The surface in question on 3-hydroxyisobutyrate dehydrogenase from Streptomyces is built from helices, neighboring strands and the loops around them. The strands offer valine, leucine and isoleucine side chains, while the helices and loops mix nonpolar residues with polar and charged ones. A binder covering such a surface has to bury its oily parts without leaving polar groups short of partners.

Target sequence: MSGTNRTPSSGQARPVVAVLGTGTMGEAMARNIAAAGVGLRAWNRNRAAAEPLVDAGAAVCDTPAEACQGADIVLTALSNEKVVADVMDQARDGLGGHTVWVQTCTVSPDGSRRLAELATRLNVAYVEAPLLGTKEPAVAGTLTILAASPPAGG

The binder is a 121-residue nanobody, numbered sequentially rather than by an antibody convention.

Starting sequence: EVQLVESGGGVVQPGGSLRLSCAASGFDMRISITYWYRQAAGIERELIARIFINGFTDRVDSVKGRFTISRDNSENTMYLQMNSLRAEDTGLYYCAYLDFSIAAPDVDLIWGQGTLVTVSS

The predicted pose of the binder on its target:
Amino acid sequence: MSGTNRTPSSGQARPVVAVLGTGTMGEAMARNIAAAGVGLRAWNRNRAAAEPLVDAGAAVCDTPAEACQGADIVLTALSNEKVVADVMDQARDGLGGHTVWVQTCTVSPDGSRRLAELATRLNVAYVEAPLLGTKEPAVAGTLTILAASPPAGG
Amino acid sequence: EVQLVESGGGVVQPGGSLRLSCAASGFDMRISITYWYRQAAGIERELIARIFINGFTDRVDSVKGRFTISRDNSENTMYLQMNSLRAEDTGLYYCAYLDFSIAAPDVDLIWGQGTLVTVSS
């Protein structure tokens, strides 16, 4: 059966993570997800960069929306705020109202605010989890939770 | 140092009820998606219920109307209320947490040790 998990199911589905962006870091995250026994969907603008993940058991999707269908978590591992925003707009029709968007690209404080506002418009919870790459103290995993309805806790 | 500890399992007659607890330490359940799985003997673990960051819950069809998942954020504890239990609900019940608040490119399921539920007539 091809195309499993294309439609969200309340049945006996396993947890599903969609990875949007399969550059070096995105691919590494995707392989770890697959190794953990979590369902994996992957998308990359250049599909060839996502194709190797088939060997890890990933469903490699043609559009961001297809990748996000049925996903508990959508990880963006993309280059910058504008690319992230554009890809998430393309993902809109595949997002569930309870999906958690985990954003890993480093952005400015204003960029973080703009992406959080986008998450509200997309009706998804928003979590920033920037990848470690600095020597300065940072609160990794600082959580900003944005819900579809007020108030967002955080 | 993350820990998930399940409790509340036991032996119960068909039609009976149990409430399972999953106490978490080392992370905040409010920033995570947490899951209940069950495993019958000789079968792979199956996802049966989950609770999302925003508090929405979902369950597989076979337990809809019988199982309710909830979370007490002040106790950092997730619960599974199981009513109208059937023999096929027998198994080892695990809670799990999907770790995505990492500083490195890693997403992983973190498991508890499980609590046994036996439904026998």

Every verdict on binding here comes from a prediction, as does every structure, and none from a measurement. Each mutant is made from the parent, meaning the best design so far. The starting design has no reliable placement on the target.

The first mutant, L98Y in CDR3, shows a predicted loss in affinity. Tyrosine is bulkier and more polar than leucine, but neither version is placed reliably enough for contacts to explain the loss. The parent stays.

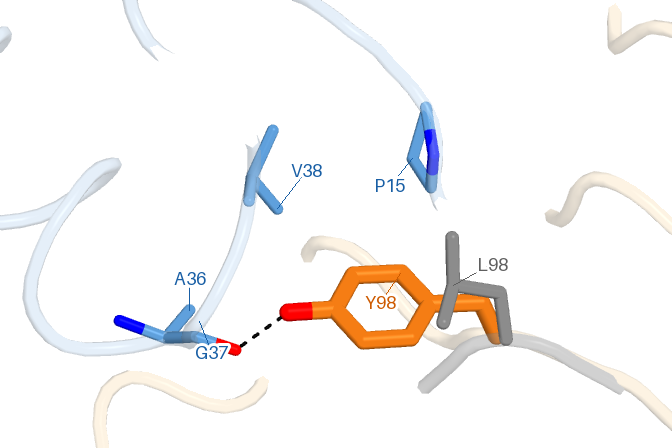
L98Y is shown with the old side chain gray, the new one orange, and target residues Pro15, Ala36, Gly37 and Val38 blue. Dashes in these pictures mark polar contacts in a single prediction; the text goes by what most predictions agree on, which may be fewer bonds.

Engineered into the parent, R50L in CDR2 loosens predicted binding. It removes a positive charge and a hydrogen-bond donor, though with both poses uncertain, no lost partner can be named.

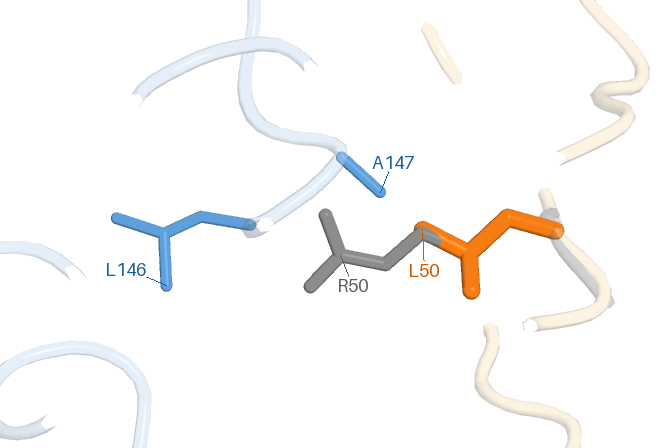
R50L is shown with target residues Leu146 and Ala147.

For F100G in CDR3, computed affinity falls. Glycine gives up an aromatic ring and makes the backbone more flexible. Either could matter, but there is still no dependable pose to consult.

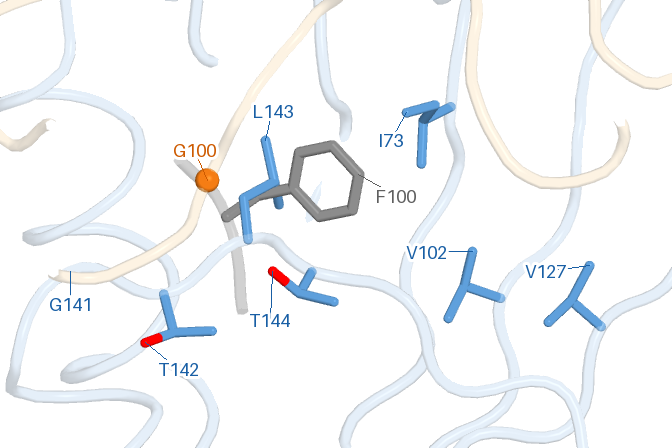
F100G appears with target residues including Ile73, Val102, Val127 and Leu143.

Against the target, I33W in CDR1 is predicted to perform worse than the parent. Both side chains are hydrophobic, so size or shape may be the trouble, although the structures are too uncertain to tell.

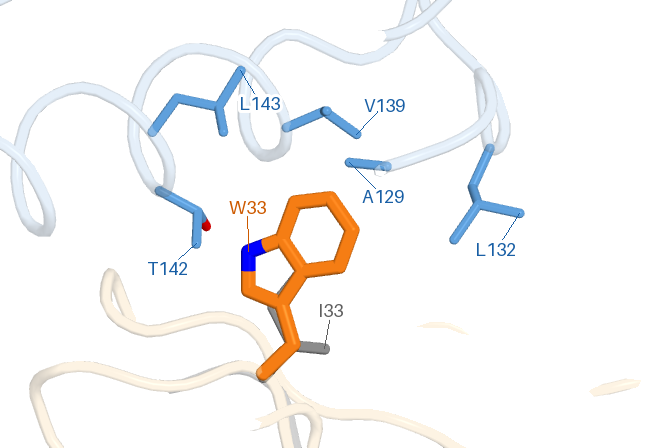
I33W appears with target residues including Ala129, Leu132 and Leu143.

F52K in CDR2 brings a modelled loss in affinity. A flexible, charged chain replaces a flat nonpolar ring, and the placement remains unresolved. The starting design is still the parent.

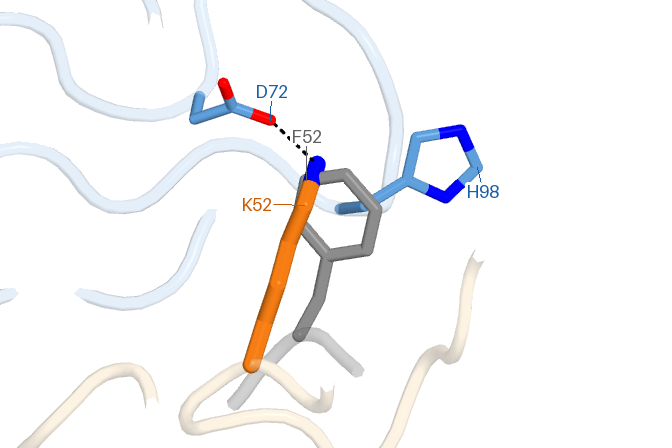
F52K is drawn with target residues Asp72 and His98.

Introduced into CDR3, P105Q greatly tightens predicted binding. The nanobody now takes a well-defined position, with Gln105 lying against the target's helical Met25 and Ala28 and making a backbone hydrogen bond to its Asn32. Proline restricts the backbone and lacks an amide hydrogen, so replacing it may let the loop fit the helix. This mutant becomes the parent.

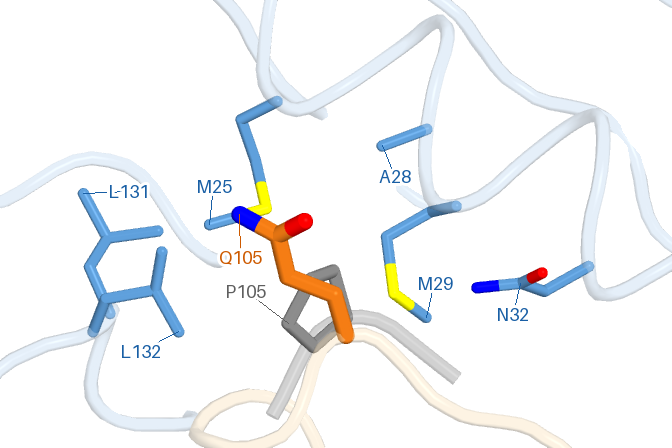
P105Q is drawn with target residues including Met25, Ala28 and Asn32.

For Y35D in CDR1, expected affinity falls steeply. The parent's Tyr35 rests against target Pro15 and hydrogen-bonds to target Asp72, whereas the mutant has no settled pose. Aspartate probably fails at both jobs, since it lacks the ring and brings a negative charge toward another.

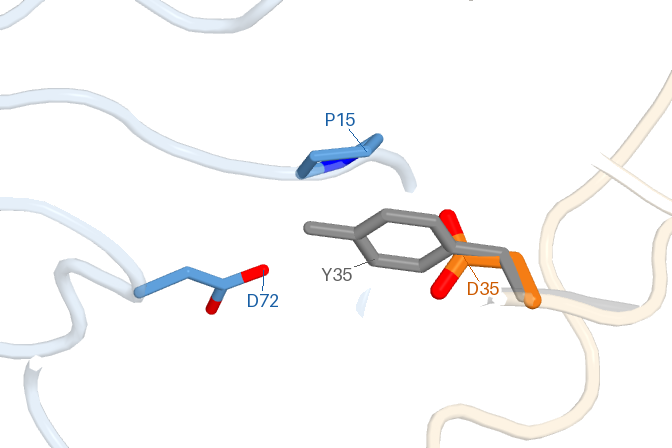
Y35D is shown with target residues Pro15 and Asp72.

The CDR2 mutant I53P is predicted to perform far better than the parent. Isoleucine touches target Val100 and Ile145, while proline keeps only Val100, and binder Leu109 also loses contact with target Val38. These losses do not explain the gain, though proline may hold CDR2 in a favorable shape. I53P is carried forward.

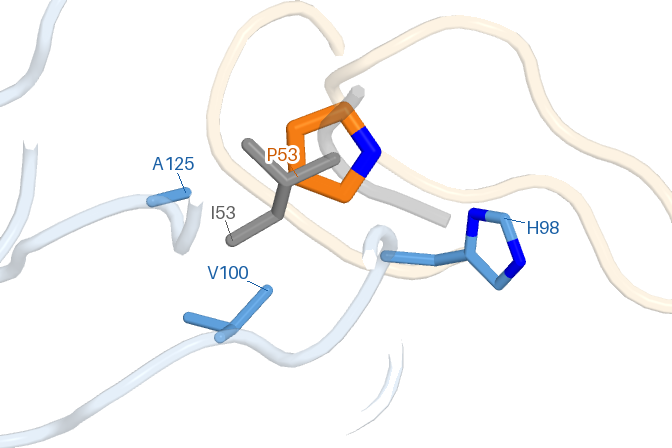
I53P is shown with target residues His98, Val100 and Ala125.

D58H/D108P yields a predicted gain in affinity. Position 58 in CDR2 has no lasting contact before or after. In CDR3, Asp108 has none either, but Pro108 nestles against target Asn32 and Ile33, a partly nonpolar spot that plausibly suits its ring.

The pose also shifts. Binder Phe100 trades target Met29 for Ile33 and Val102, and binder Ala103 takes up Met29. Binder Ile102 leaves target Ala129, and the backbone bond from binder Gln105 to target Asn32 disappears. The contacts point toward Pro108, but neither change is tested alone, and both enter the parent.

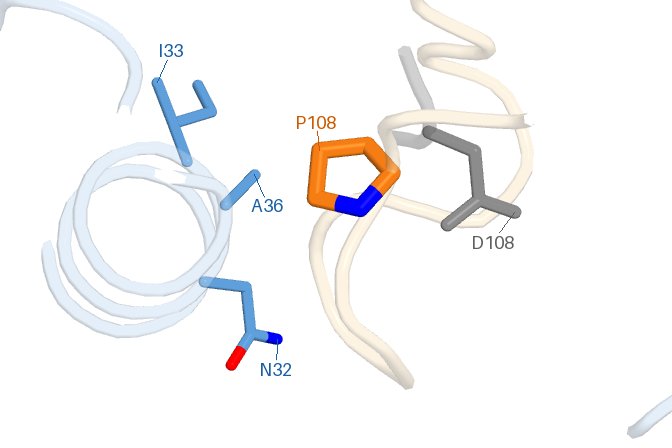
D108P appears with target residues Asn32, Ile33 and Ala36.

Built into this parent, I31V/D106N roughly preserves modelled binding. In CDR1, the smaller valine meets target Val127 instead of Ile145, exchanging one nonpolar partner for another. Position 106 in CDR3 only grazes target Asn32, charged or not, and binder Ala104 gains contact with target Met25. With no clear advantage, the pair is left behind.

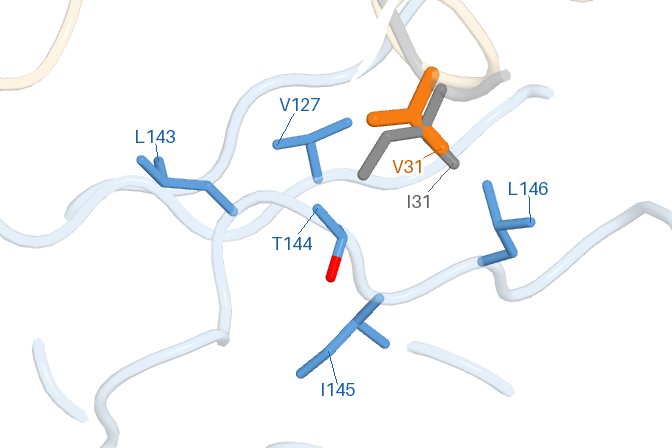
I31V appears with target residues including Val127 and Ile145.

For Y35A, predicted affinity drops sharply. Alanine can supply neither the ring that covers target Pro15 nor the hydroxyl that bonds to target Asp72, and the pose becomes uncertain. Because alanine is neutral, charge repulsion is unlikely to be the whole story for Y35D. The tyrosine itself seems to matter.

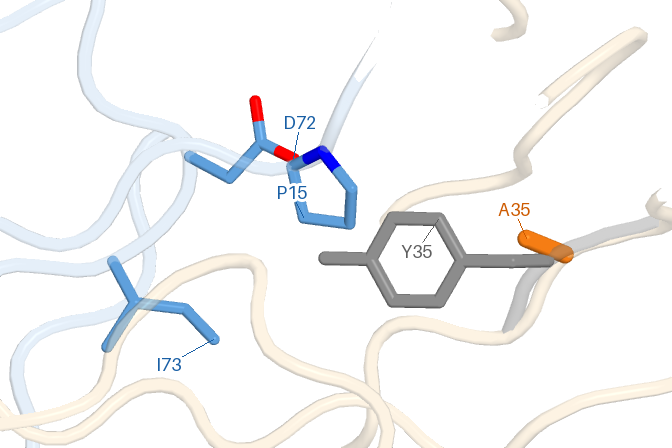
Y35A is drawn with target residues Pro15, Asp72 and Ile73.

Y35H/S101N is computed to perform worse than the parent. The nanobody sits differently, with His35 against target Ile145 in place of tyrosine's contacts with Pro15 and Asp72. In CDR3, Ser101 brushes target Leu131 and Leu132, while Asn101 finds no consistent partner. Histidine may be too short to stand in for tyrosine, but this pair cannot apportion the loss.

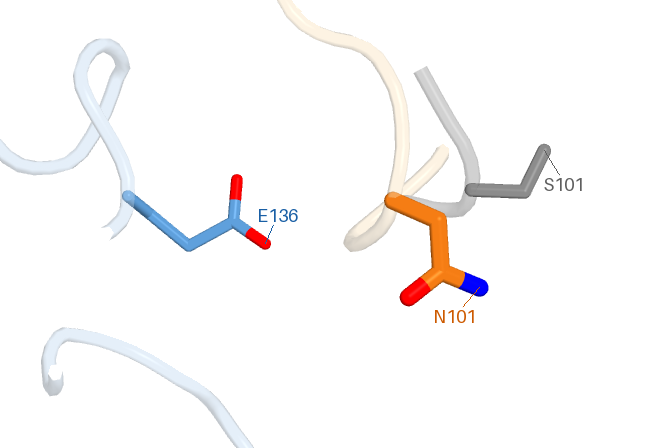
S101N, from the double mutant, is drawn with target residue Glu136.

I31K/P53W gives a large predicted loss in affinity. In the parent, Ile31 and Pro53 lean on target Ile145 and Val100, respectively, but the mutant cannot be placed with confidence. Lysine may bring charge to an oily patch, and tryptophan may crowd CDR2 or undo its shape. Either or both could be responsible.

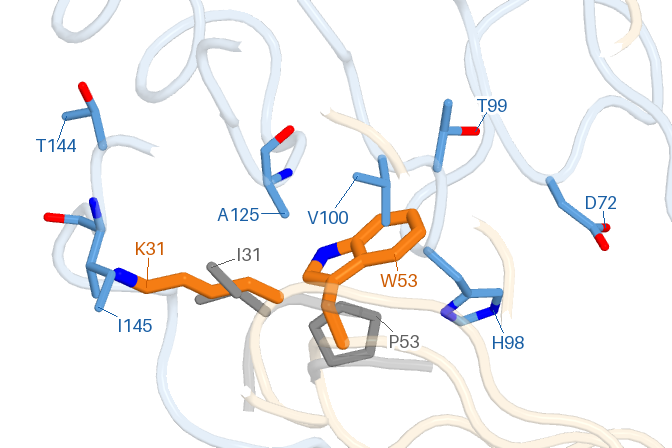
I31K/P53W is shown with target residues including His98, Val100 and Ile145.

Placed in CDR2, N54F greatly loosens expected binding. Asn54 hydrogen-bonds to target His98 and to the backbone of target Gly97. Phenylalanine's side chain can make neither bond, and no reliable pose remains. This target loop appears to prefer a small polar partner to extra hydrophobic bulk.

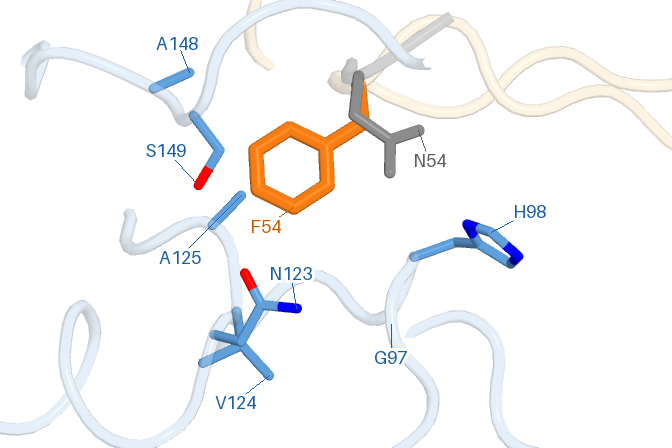
N54F is shown with target residues including Gly97 and His98.

For S101N alone, computed affinity falls. The light touch on target Leu131 and Leu132 is lost and the pose shifts. Binder Ala103 gives up target Met29 and its backbone bond to target Asn32, while binder Val107 leaves target Ala35. Serine may therefore help by letting the rest of CDR3 sit well, and its replacement could account for some of the Y35H/S101N loss.

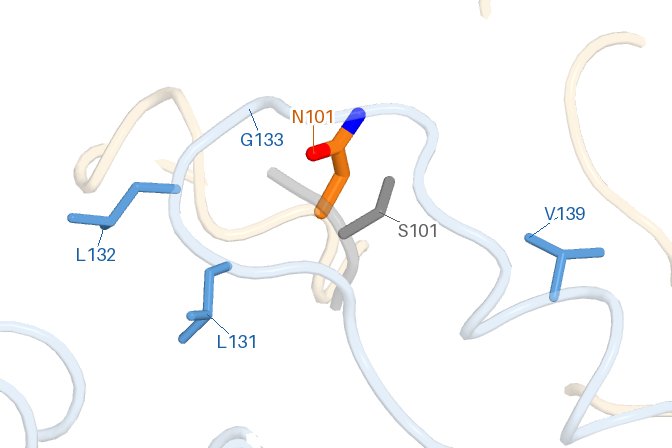
S101N appears with target residues Leu131, Leu132, Gly133 and Val139.

R50T/L109N is predicted to perform far worse than the parent. Arg50 lies against target Asp72 and forms a salt bridge with it, and Leu109 in CDR3 touches target Ala36. The mutant, which has no trustworthy placement, gives up both the charge and the nonpolar side chain. The earlier R50L result fits a role for arginine, but the two effects are not separated here.

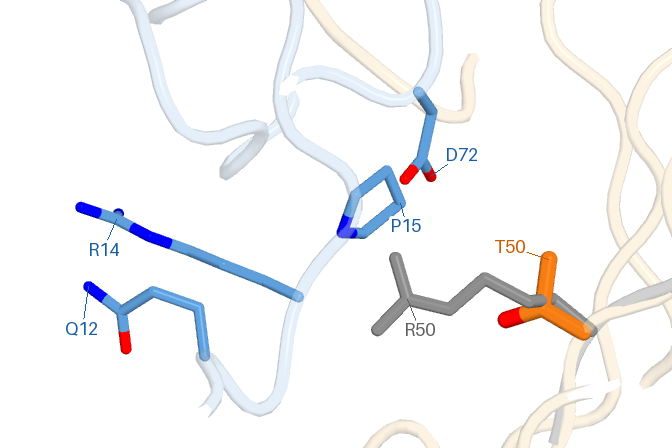
R50T appears with target residues Gln12, Arg14, Pro15 and Asp72.

The best design overall is I53P/D58H/P105Q/D108P. It is predicted to bind far better than the start, through a confidently modelled interface.

Final sequence: EVQLVESGGGVVQPGGSLRLSCAASGFDMRISITYWYRQAAGIERELIARIFPNGFTHRVDSVKGRFTISRDNSENTMYLQMNSLRAEDTGLYYCAYLDFSIAAQDVPLIWGQGTLVTVSS

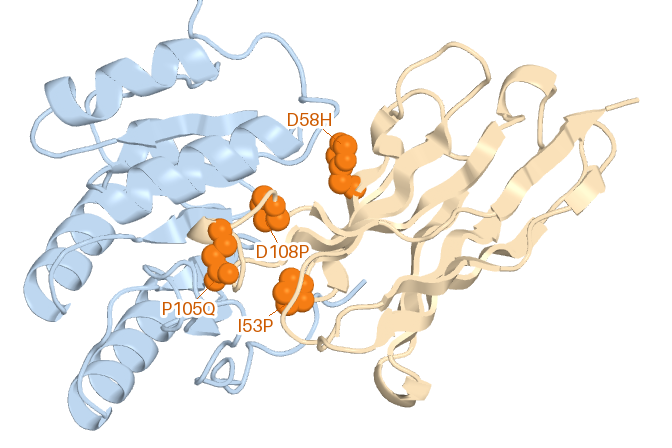
The whole final complex shows the target in pale blue, the binder in pale orange, and side chains that differ from the start as orange spheres.

The predictions favor a binder that covers this target's strands and helices with nonpolar side chains. In CDR3, aromatic Phe100 reaches target Val17, Ile33, Ile73, Leu75 and Val102. Binder Leu98 meets target Val38, and binder Ala103, Val107, Pro108 and Leu109 line the target helix from Met29 to Ala36. CDR1 adds branched side chains, with Ile31 on target Ile145 and Ile33 on target Asp72, Ile73 and Val100.

Along the target's loops, they favor matched polar groups: tyrosine at binder position 35 and arginine at 50 for target Asp72, and asparagine at 54 for target Gly97 and His98. Binder Phe52 and Phe56 add rings against that histidine, and framework Leu47 covers target Ala13 and Arg14.

Binder loop shape seems to count as well. The favored design has proline at 53 and 108, glutamine rather than proline at 105, and a small serine at 101. The predictions argue against larger rings at 33 and 98, against stripping the rings from 35, 52 and 100, and against replacing the polar partners at 50 and 54 with hydrophobic side chains.